# Recognition of a fatty-acid binding domain by a nanobody

The target is a lipocalin/cytosolic fatty-acid binding domain-containing protein from Calicophoron daubneyi.

Target sequence: MSKFAGTWKFVSNENLEELLTAIGMNEDFIAKSRDDKPTMIIAVSDNDIHMRTEGWTGNLDENLTFDVCSEHKLPSGETYQVTITKESDTRMKAVFTGTATPGHTIYEIRGNELHVSTTAGGVTGKSIFVKS

Starting nanobody, numbered sequentially along the chain: QVQLVESGGGLVQAGGSLRLSCTASGRTFSISSMAWFRQAPGKEREFLATVWWESGRTYYMDSVKGRFTISRDKGKNTVYLQMDSLKPEDTAVYYCTANLEEWFGKAYWGQGTQVTVSS

All structures and binding changes described here were predicted by computer, and none was measured.

## Round 1: Ser55Asn

The mutation Ser55Asn, in the nanobody's CDR2, had a negative predicted effect. Ser55 had formed a hydrogen bond with Glu27, on a helix of the target. Asparagine can also donate hydrogen bonds, but its larger amide may have suited that spacing less well than a compact hydroxyl. The variant could not be placed confidently on the target, and the starting design remained the running best.

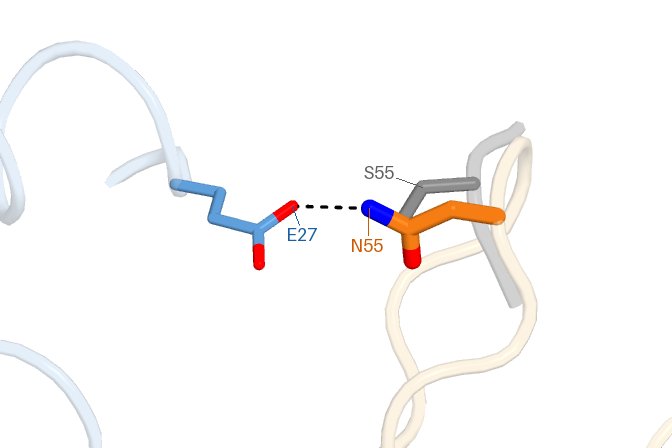
Ser55Asn beside the target's Glu27, with the old side chain in gray, the new one in orange and target residues in blue. These views use one predicted model apiece and draw its polar contacts as dashes; the description keeps to bonds found in a majority of the models.

## Round 2: Arg57Lys

For Arg57Lys, also in CDR2, the predicted effect was negative. Arg57 had lain against the target's Glu27 and formed a salt bridge with it, despite the nearby positive charge of the target's Arg34. Lysine kept the charge but gave up the flat guanidinium group, which can engage both oxygens of a carboxylate. No reliable pose emerged, but the result suggested that charge alone was not enough.

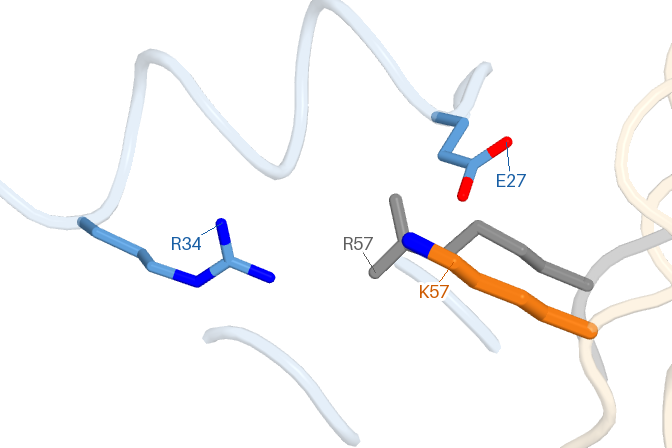
Arg57Lys with the target's Glu27 and Arg34.

## Round 3: Tyr59Val

Tyr59Val changed another CDR2 residue, with a negative predicted effect. The tyrosine had rested against Glu18 and Thr21 of the target. Valine is short and branches close to the backbone, so it probably lacked the reach to cover that surface, although the variant's binding mode was too uncertain to confirm this.

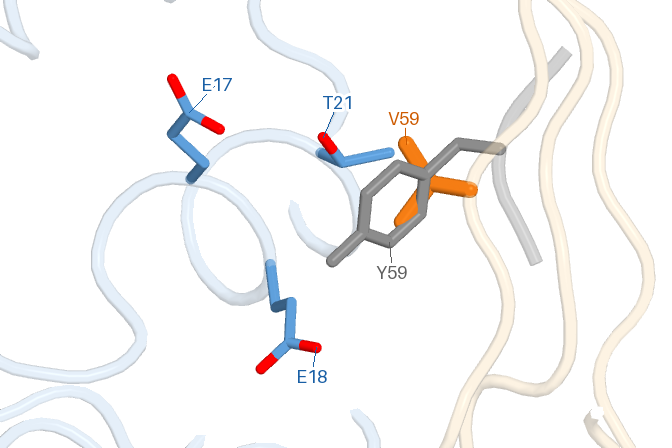
Tyr59Val with the target's Glu17, Glu18 and Thr21.

## Round 4: Gly105Arg

In CDR3, Gly105Arg was neutral in its predicted effect. The glycine had only grazed the target's Ser76 and Glu78, and the arginine made similarly marginal contact with Glu62, Tyr80, Thr99 and Ala100. Elsewhere, the nanobody's Lys106 settled against the target's Glu78, while its Trp103 lost contact with the target's Met25 and Phe29. These gains and losses may have cancelled out, and the mutation was not kept.

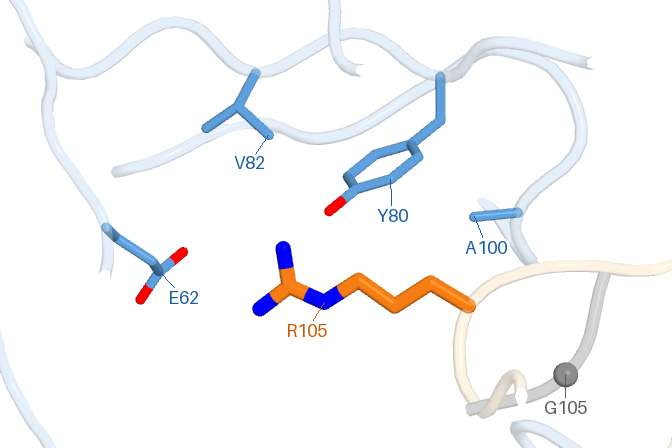
Gly105Arg near the target's Glu62, Tyr80, Val82 and Ala100, with the old binder laid onto the new pose.

## Round 5: Ser55Ala/Tyr59Leu

Combining Ser55Ala/Tyr59Leu gave a negative predicted effect. Alanine removed the hydroxyl that had bonded to the target's Glu27. Leucine put a shorter, wholly nonpolar side chain where tyrosine had met the target's Glu18 and Thr21. Either mutation could have been responsible, and no trustworthy model of the complex was obtained.

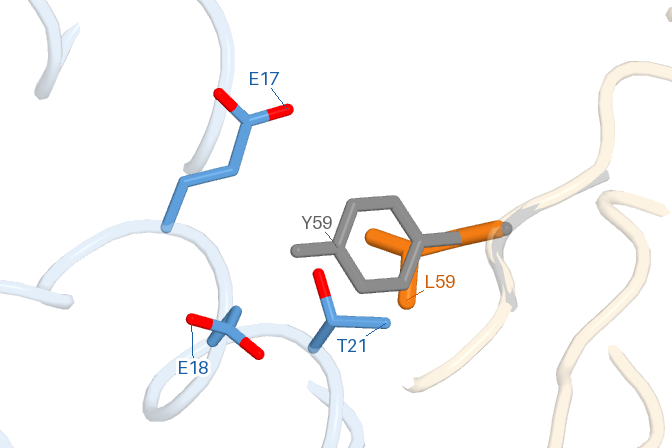
Tyr59Leu near the target's Glu17, Glu18 and Thr21, with the variant laid onto the earlier design's pose.

## Round 6: Ser55Lys/Phe104Arg

The predicted effect of Ser55Lys/Phe104Arg was strongly negative. Phe104, in CDR3, had sat against a hydrophobic patch formed by the target's Ile23, Met25 and Leu74, an unpromising environment for a charged group. Lysine at position 55 might have complemented the target's Glu27, but was far longer than the serine that had bonded there. The variant's placement was unresolved, and the loss could not be apportioned between the mutations.

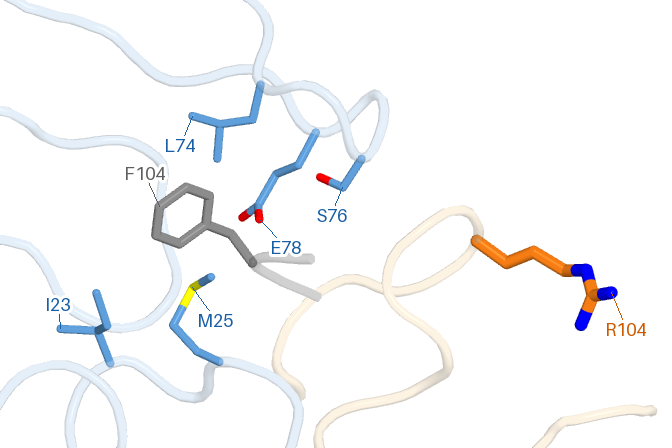
Phe104Arg near the target's Ile23, Met25, Leu74, Ser76 and Glu78, with the variant laid onto the earlier design's pose.

## Round 7: Asn99Lys

A negative effect was predicted for Asn99Lys, in CDR3. Asn99 had fitted against Gly24, in a loop of the target. Because glycine has no side chain, this was a close approach to the backbone itself, perhaps with little room for a long, charged residue. That remained an inference, as the variant had no dependable pose.

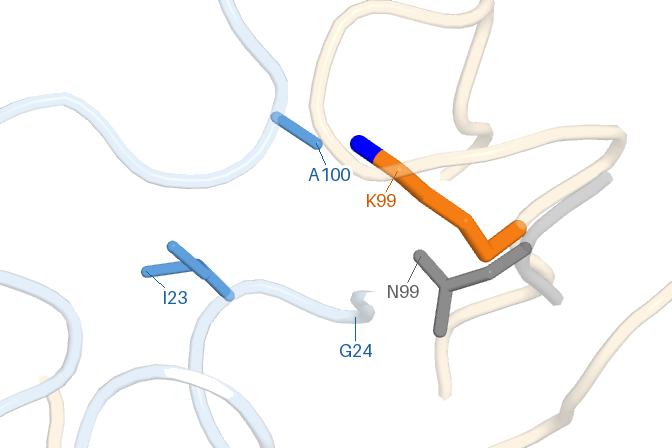
Asn99Lys with the target's Ile23, Gly24 and Ala100.

## Round 8: Arg57Tyr

With Arg57Tyr, the predicted effect was negative and large. Tyrosine could not reproduce the arginine's salt bridge to the target's Glu27, and the complex was not modelled with confidence. Ending the like-charge encounter with the target's Arg34 evidently did not compensate. Together with the milder loss for lysine, this suggested that both the charge and the shape of arginine mattered.

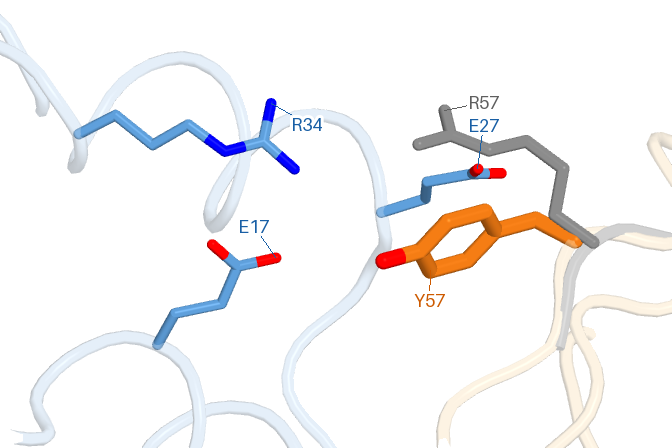
Arg57Tyr near the target's Glu17, Glu27 and Arg34, with the variant laid onto the earlier design's pose.

## Round 9: Asn99Leu/Phe104Arg

The paired CDR3 mutations Asn99Leu/Phe104Arg came out negative in predicted effect. Leucine replaced the polar amide beside the target's Gly24 with a branched hydrocarbon, while arginine again brought charge to the position facing the target's Ile23, Met25 and Leu74. Both were plausible liabilities, but neither was tested alone, and the variant's orientation was left in doubt.

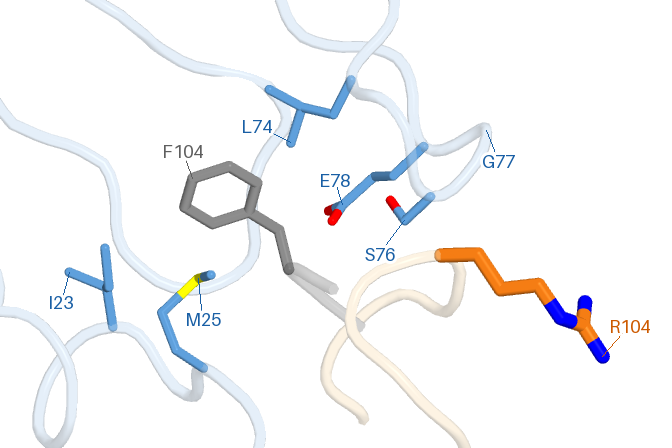
Phe104Arg near the target's Ile23, Met25, Leu74, Ser76, Gly77 and Glu78, with the variant laid onto the earlier design's pose.

## Round 10: Glu101His/Lys106Tyr

Glu101His/Lys106Tyr, again in CDR3, produced a negative predicted effect. Both original residues had been peripheral, with Glu101 brushing the target's Asn26 and Lys106 brushing its Glu78. Such faint contacts did not explain the result. The variant yielded no convincing complex, and the pairing concealed what each mutation did individually.

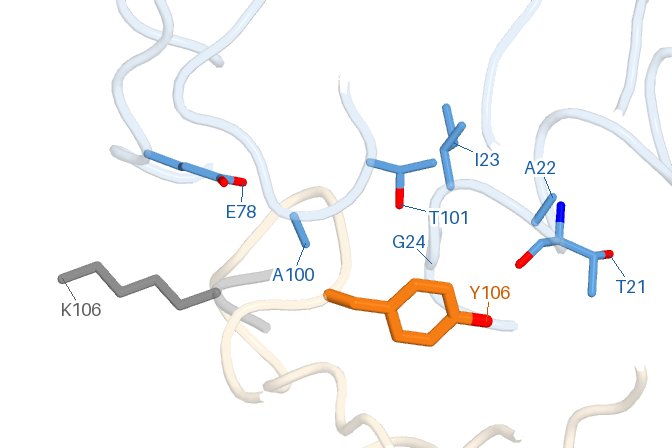
Lys106Tyr near the target's Thr21, Ala22, Ile23, Gly24, Glu78, Ala100 and Thr101, with the variant laid onto the earlier design's pose.

## Round 11: Ser55Arg

On its own, Ser55Arg had a negative predicted effect. A positive charge near the target's Glu27 might seem attractive, but that carboxylate was already paired with the nanobody's Arg57. The variant could not be positioned reliably. Taken with the other substitutions of Ser55, it suggested that a small hydrogen-bond donor served better here than a longer or charged one.

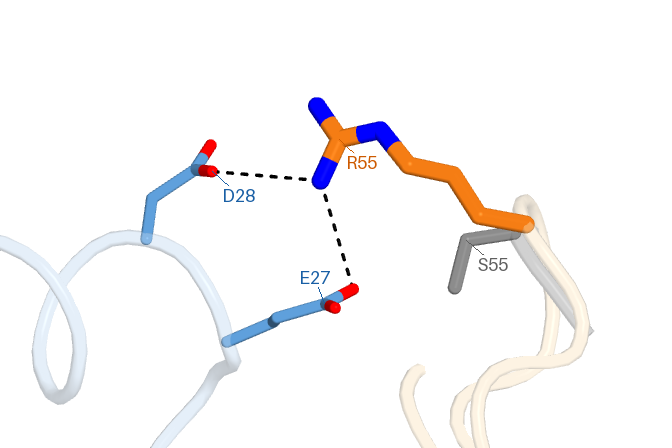
Ser55Arg with the target's Glu27 and Asp28.

## Round 12: Glu101Tyr

The effect predicted for Glu101Tyr was negative. It exchanged an acidic side chain for a bulky aromatic one at a position that had only skimmed the target's Asn26. Neither that slight contact nor the variant's uncertain pose offered an explanation.

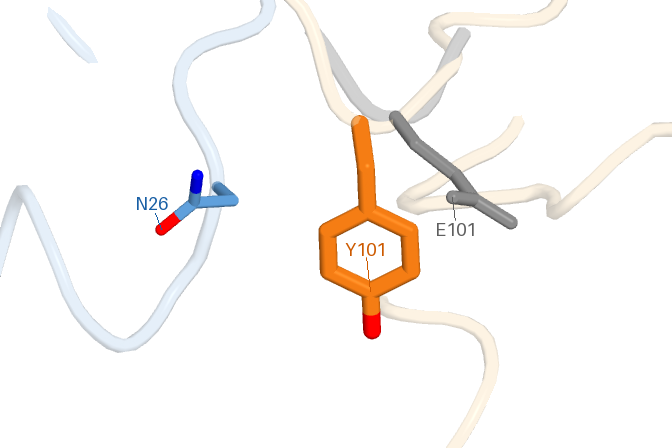
Glu101Tyr beside the target's Asn26.

## Round 13: Glu101Ser

Glu101Ser registered a negative predicted effect. Serine is small, so excess bulk could not account for every loss at this position. The glutamate may have supported the shape or charge balance of CDR3, but its glancing contact with the target's Asn26 did not establish this, and the variant had no well-defined pose. The starting design was still the running best.

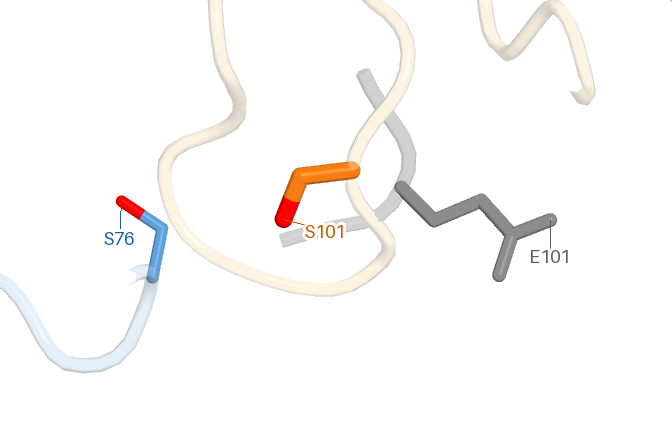
Glu101Ser with the target's Ser76.

## Round 14: Tyr59Arg

For Tyr59Arg, the predicted effect was positive. Where tyrosine had simply rested against the target's Glu18 and Thr21, arginine formed salt bridges with Glu17 and Glu18 and kept the Thr21 contact. It apparently supplied the reach that valine and leucine lacked, along with a charge suited to this acidic stretch. Elsewhere, the nanobody's Lys106 came against the target's Glu78, and its framework residue Trp109 met the target's Ala100. This variant became the running best.

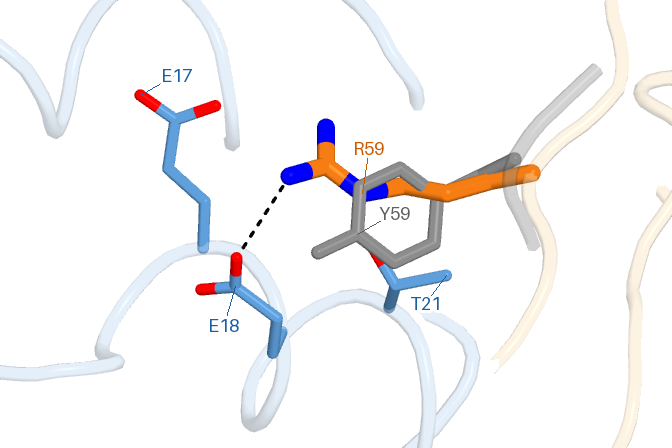
Tyr59Arg with the target's Glu17, Glu18 and Thr21.

## Round 15: Trp52Phe

Added to the Arg59 design, the CDR2 mutation Trp52Phe had a positive predicted effect. In that design, Trp52 had lain against the target's Thr21 and Glu27 and donated a hydrogen bond to the backbone of its Met25. Phenylalanine gave up that bond and the Thr21 contact, stayed against Glu27 and reached the target's Ile30. The nanobody's Trp103 also parted from Met25.

The smaller, nonpolar ring may have fitted better against the helix bearing Glu27 and Ile30, though the contacts alone did not show why this outweighed the losses. Phe52 joined Arg59 in the running best.

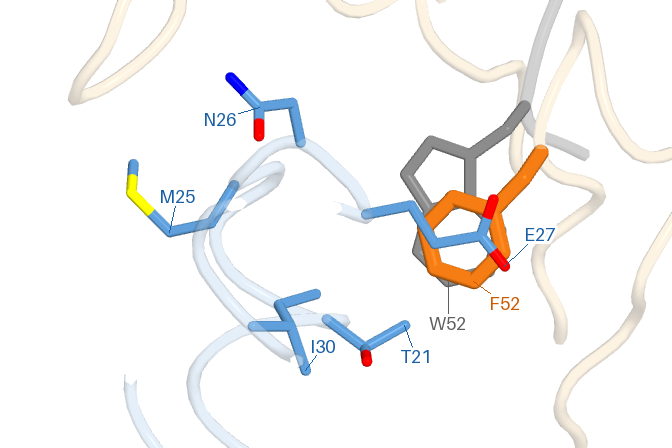
Trp52Phe with the target's Thr21, Met25, Asn26, Glu27 and Ile30.

## Round 16: Phe104Pro/Lys106Tyr

Phe104Pro/Lys106Tyr, made on the design carrying Phe52 and Arg59, was positive in its predicted effect. Phe104 had by then been contacting the target's Met25, Leu74 and Pro75, of which proline retained only Met25. Tyr106 exchanged the lysine's contact with the target's Glu78 for packing against Leu74, Tyr80 and Thr99. The nanobody's Gly105 gained a backbone-to-backbone hydrogen bond with the target's Gly24, while its Trp103 left the target's Phe29.

Proline may have stiffened CDR3 and made room for tyrosine to take over the contact with Leu74. Neither mutation could be credited alone. Lys106Tyr had also been part of a negative pair in round 10, so either its partner or the surrounding design probably mattered. Both mutations were kept.

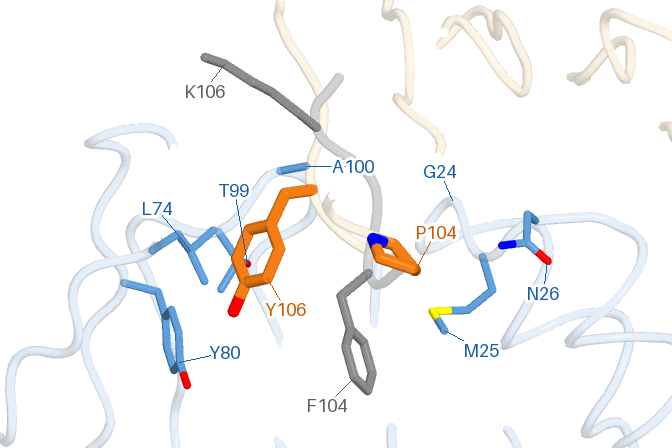
Phe104Pro/Lys106Tyr with the target's Gly24, Met25, Asn26, Leu74, Tyr80, Thr99 and Ala100.

## The resulting design

The best design overall carried Trp52Phe/Tyr59Arg/Phe104Pro/Lys106Tyr. Its interface was modelled with confidence, and the predicted effect relative to the start was strongly positive.

Final sequence: QVQLVESGGGLVQAGGSLRLSCTASGRTFSISSMAWFRQAPGKEREFLATVFWESGRTRYMDSVKGRFTISRDKGKNTVYLQMDSLKPEDTAVYYCTANLEEWPGYAYWGQGTQVTVSS

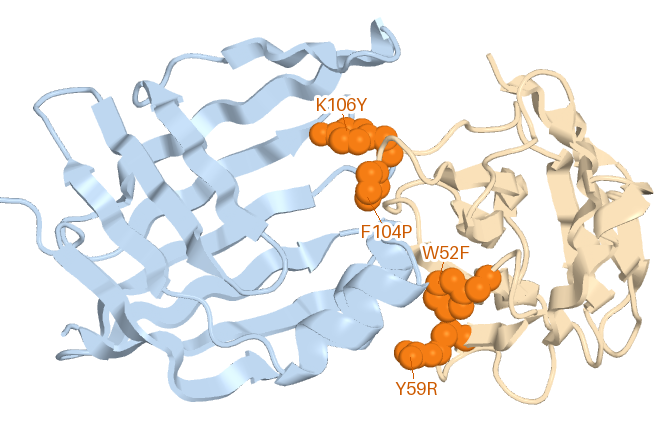
The whole final complex, with the target in pale blue, the nanobody in pale orange and side chains that differ from the start as orange spheres.

## What the target wants from a binder

Along the target's helices, the predictions favored long, basic side chains facing the glutamates, with the nanobody's Arg57 paired to Glu27 and its Arg59 to Glu17. Arg59 was accommodated even though the final model placed it near the target's Arg34. A small hydroxyl at position 55 added a hydrogen bond to Glu27. Phenylalanine was preferred to tryptophan at position 52, against Glu27 and Ile30, while the nanobody's Thr50 and Arg59 covered Thr21.

In CDR3, the predictions favored a compact Asn99 against the target's Gly24, whose backbone also bonded to that of Gly105. Nonpolar and aromatic side chains suited the neighboring surface, with Trp103 on the target's Pro75 and the pair Pro104 and Tyr106 covering Met25, Leu74, Tyr80 and Thr99. Framework residues, none of them varied, completed the modelled interface. Phe37 met the target's Thr101, Phe47 its Ala22, Gly121 and Val123, Met61 its Val123, and Trp109 its Ala100, with Phe47 and Trp109 also bonding to the target's backbone.

The predictions disfavored replacing the nanobody's Arg57, even with lysine, enlarging Ser55, shortening position 59 to an aliphatic residue, or putting lysine at position 99. They also favored keeping Glu101, for reasons its contacts did not reveal. Arginine at position 104 appeared only in unfavorable pairs, and at position 105 it brought no gain. Added positive charge was favored only where it found a free acidic partner and preserved the packing around it.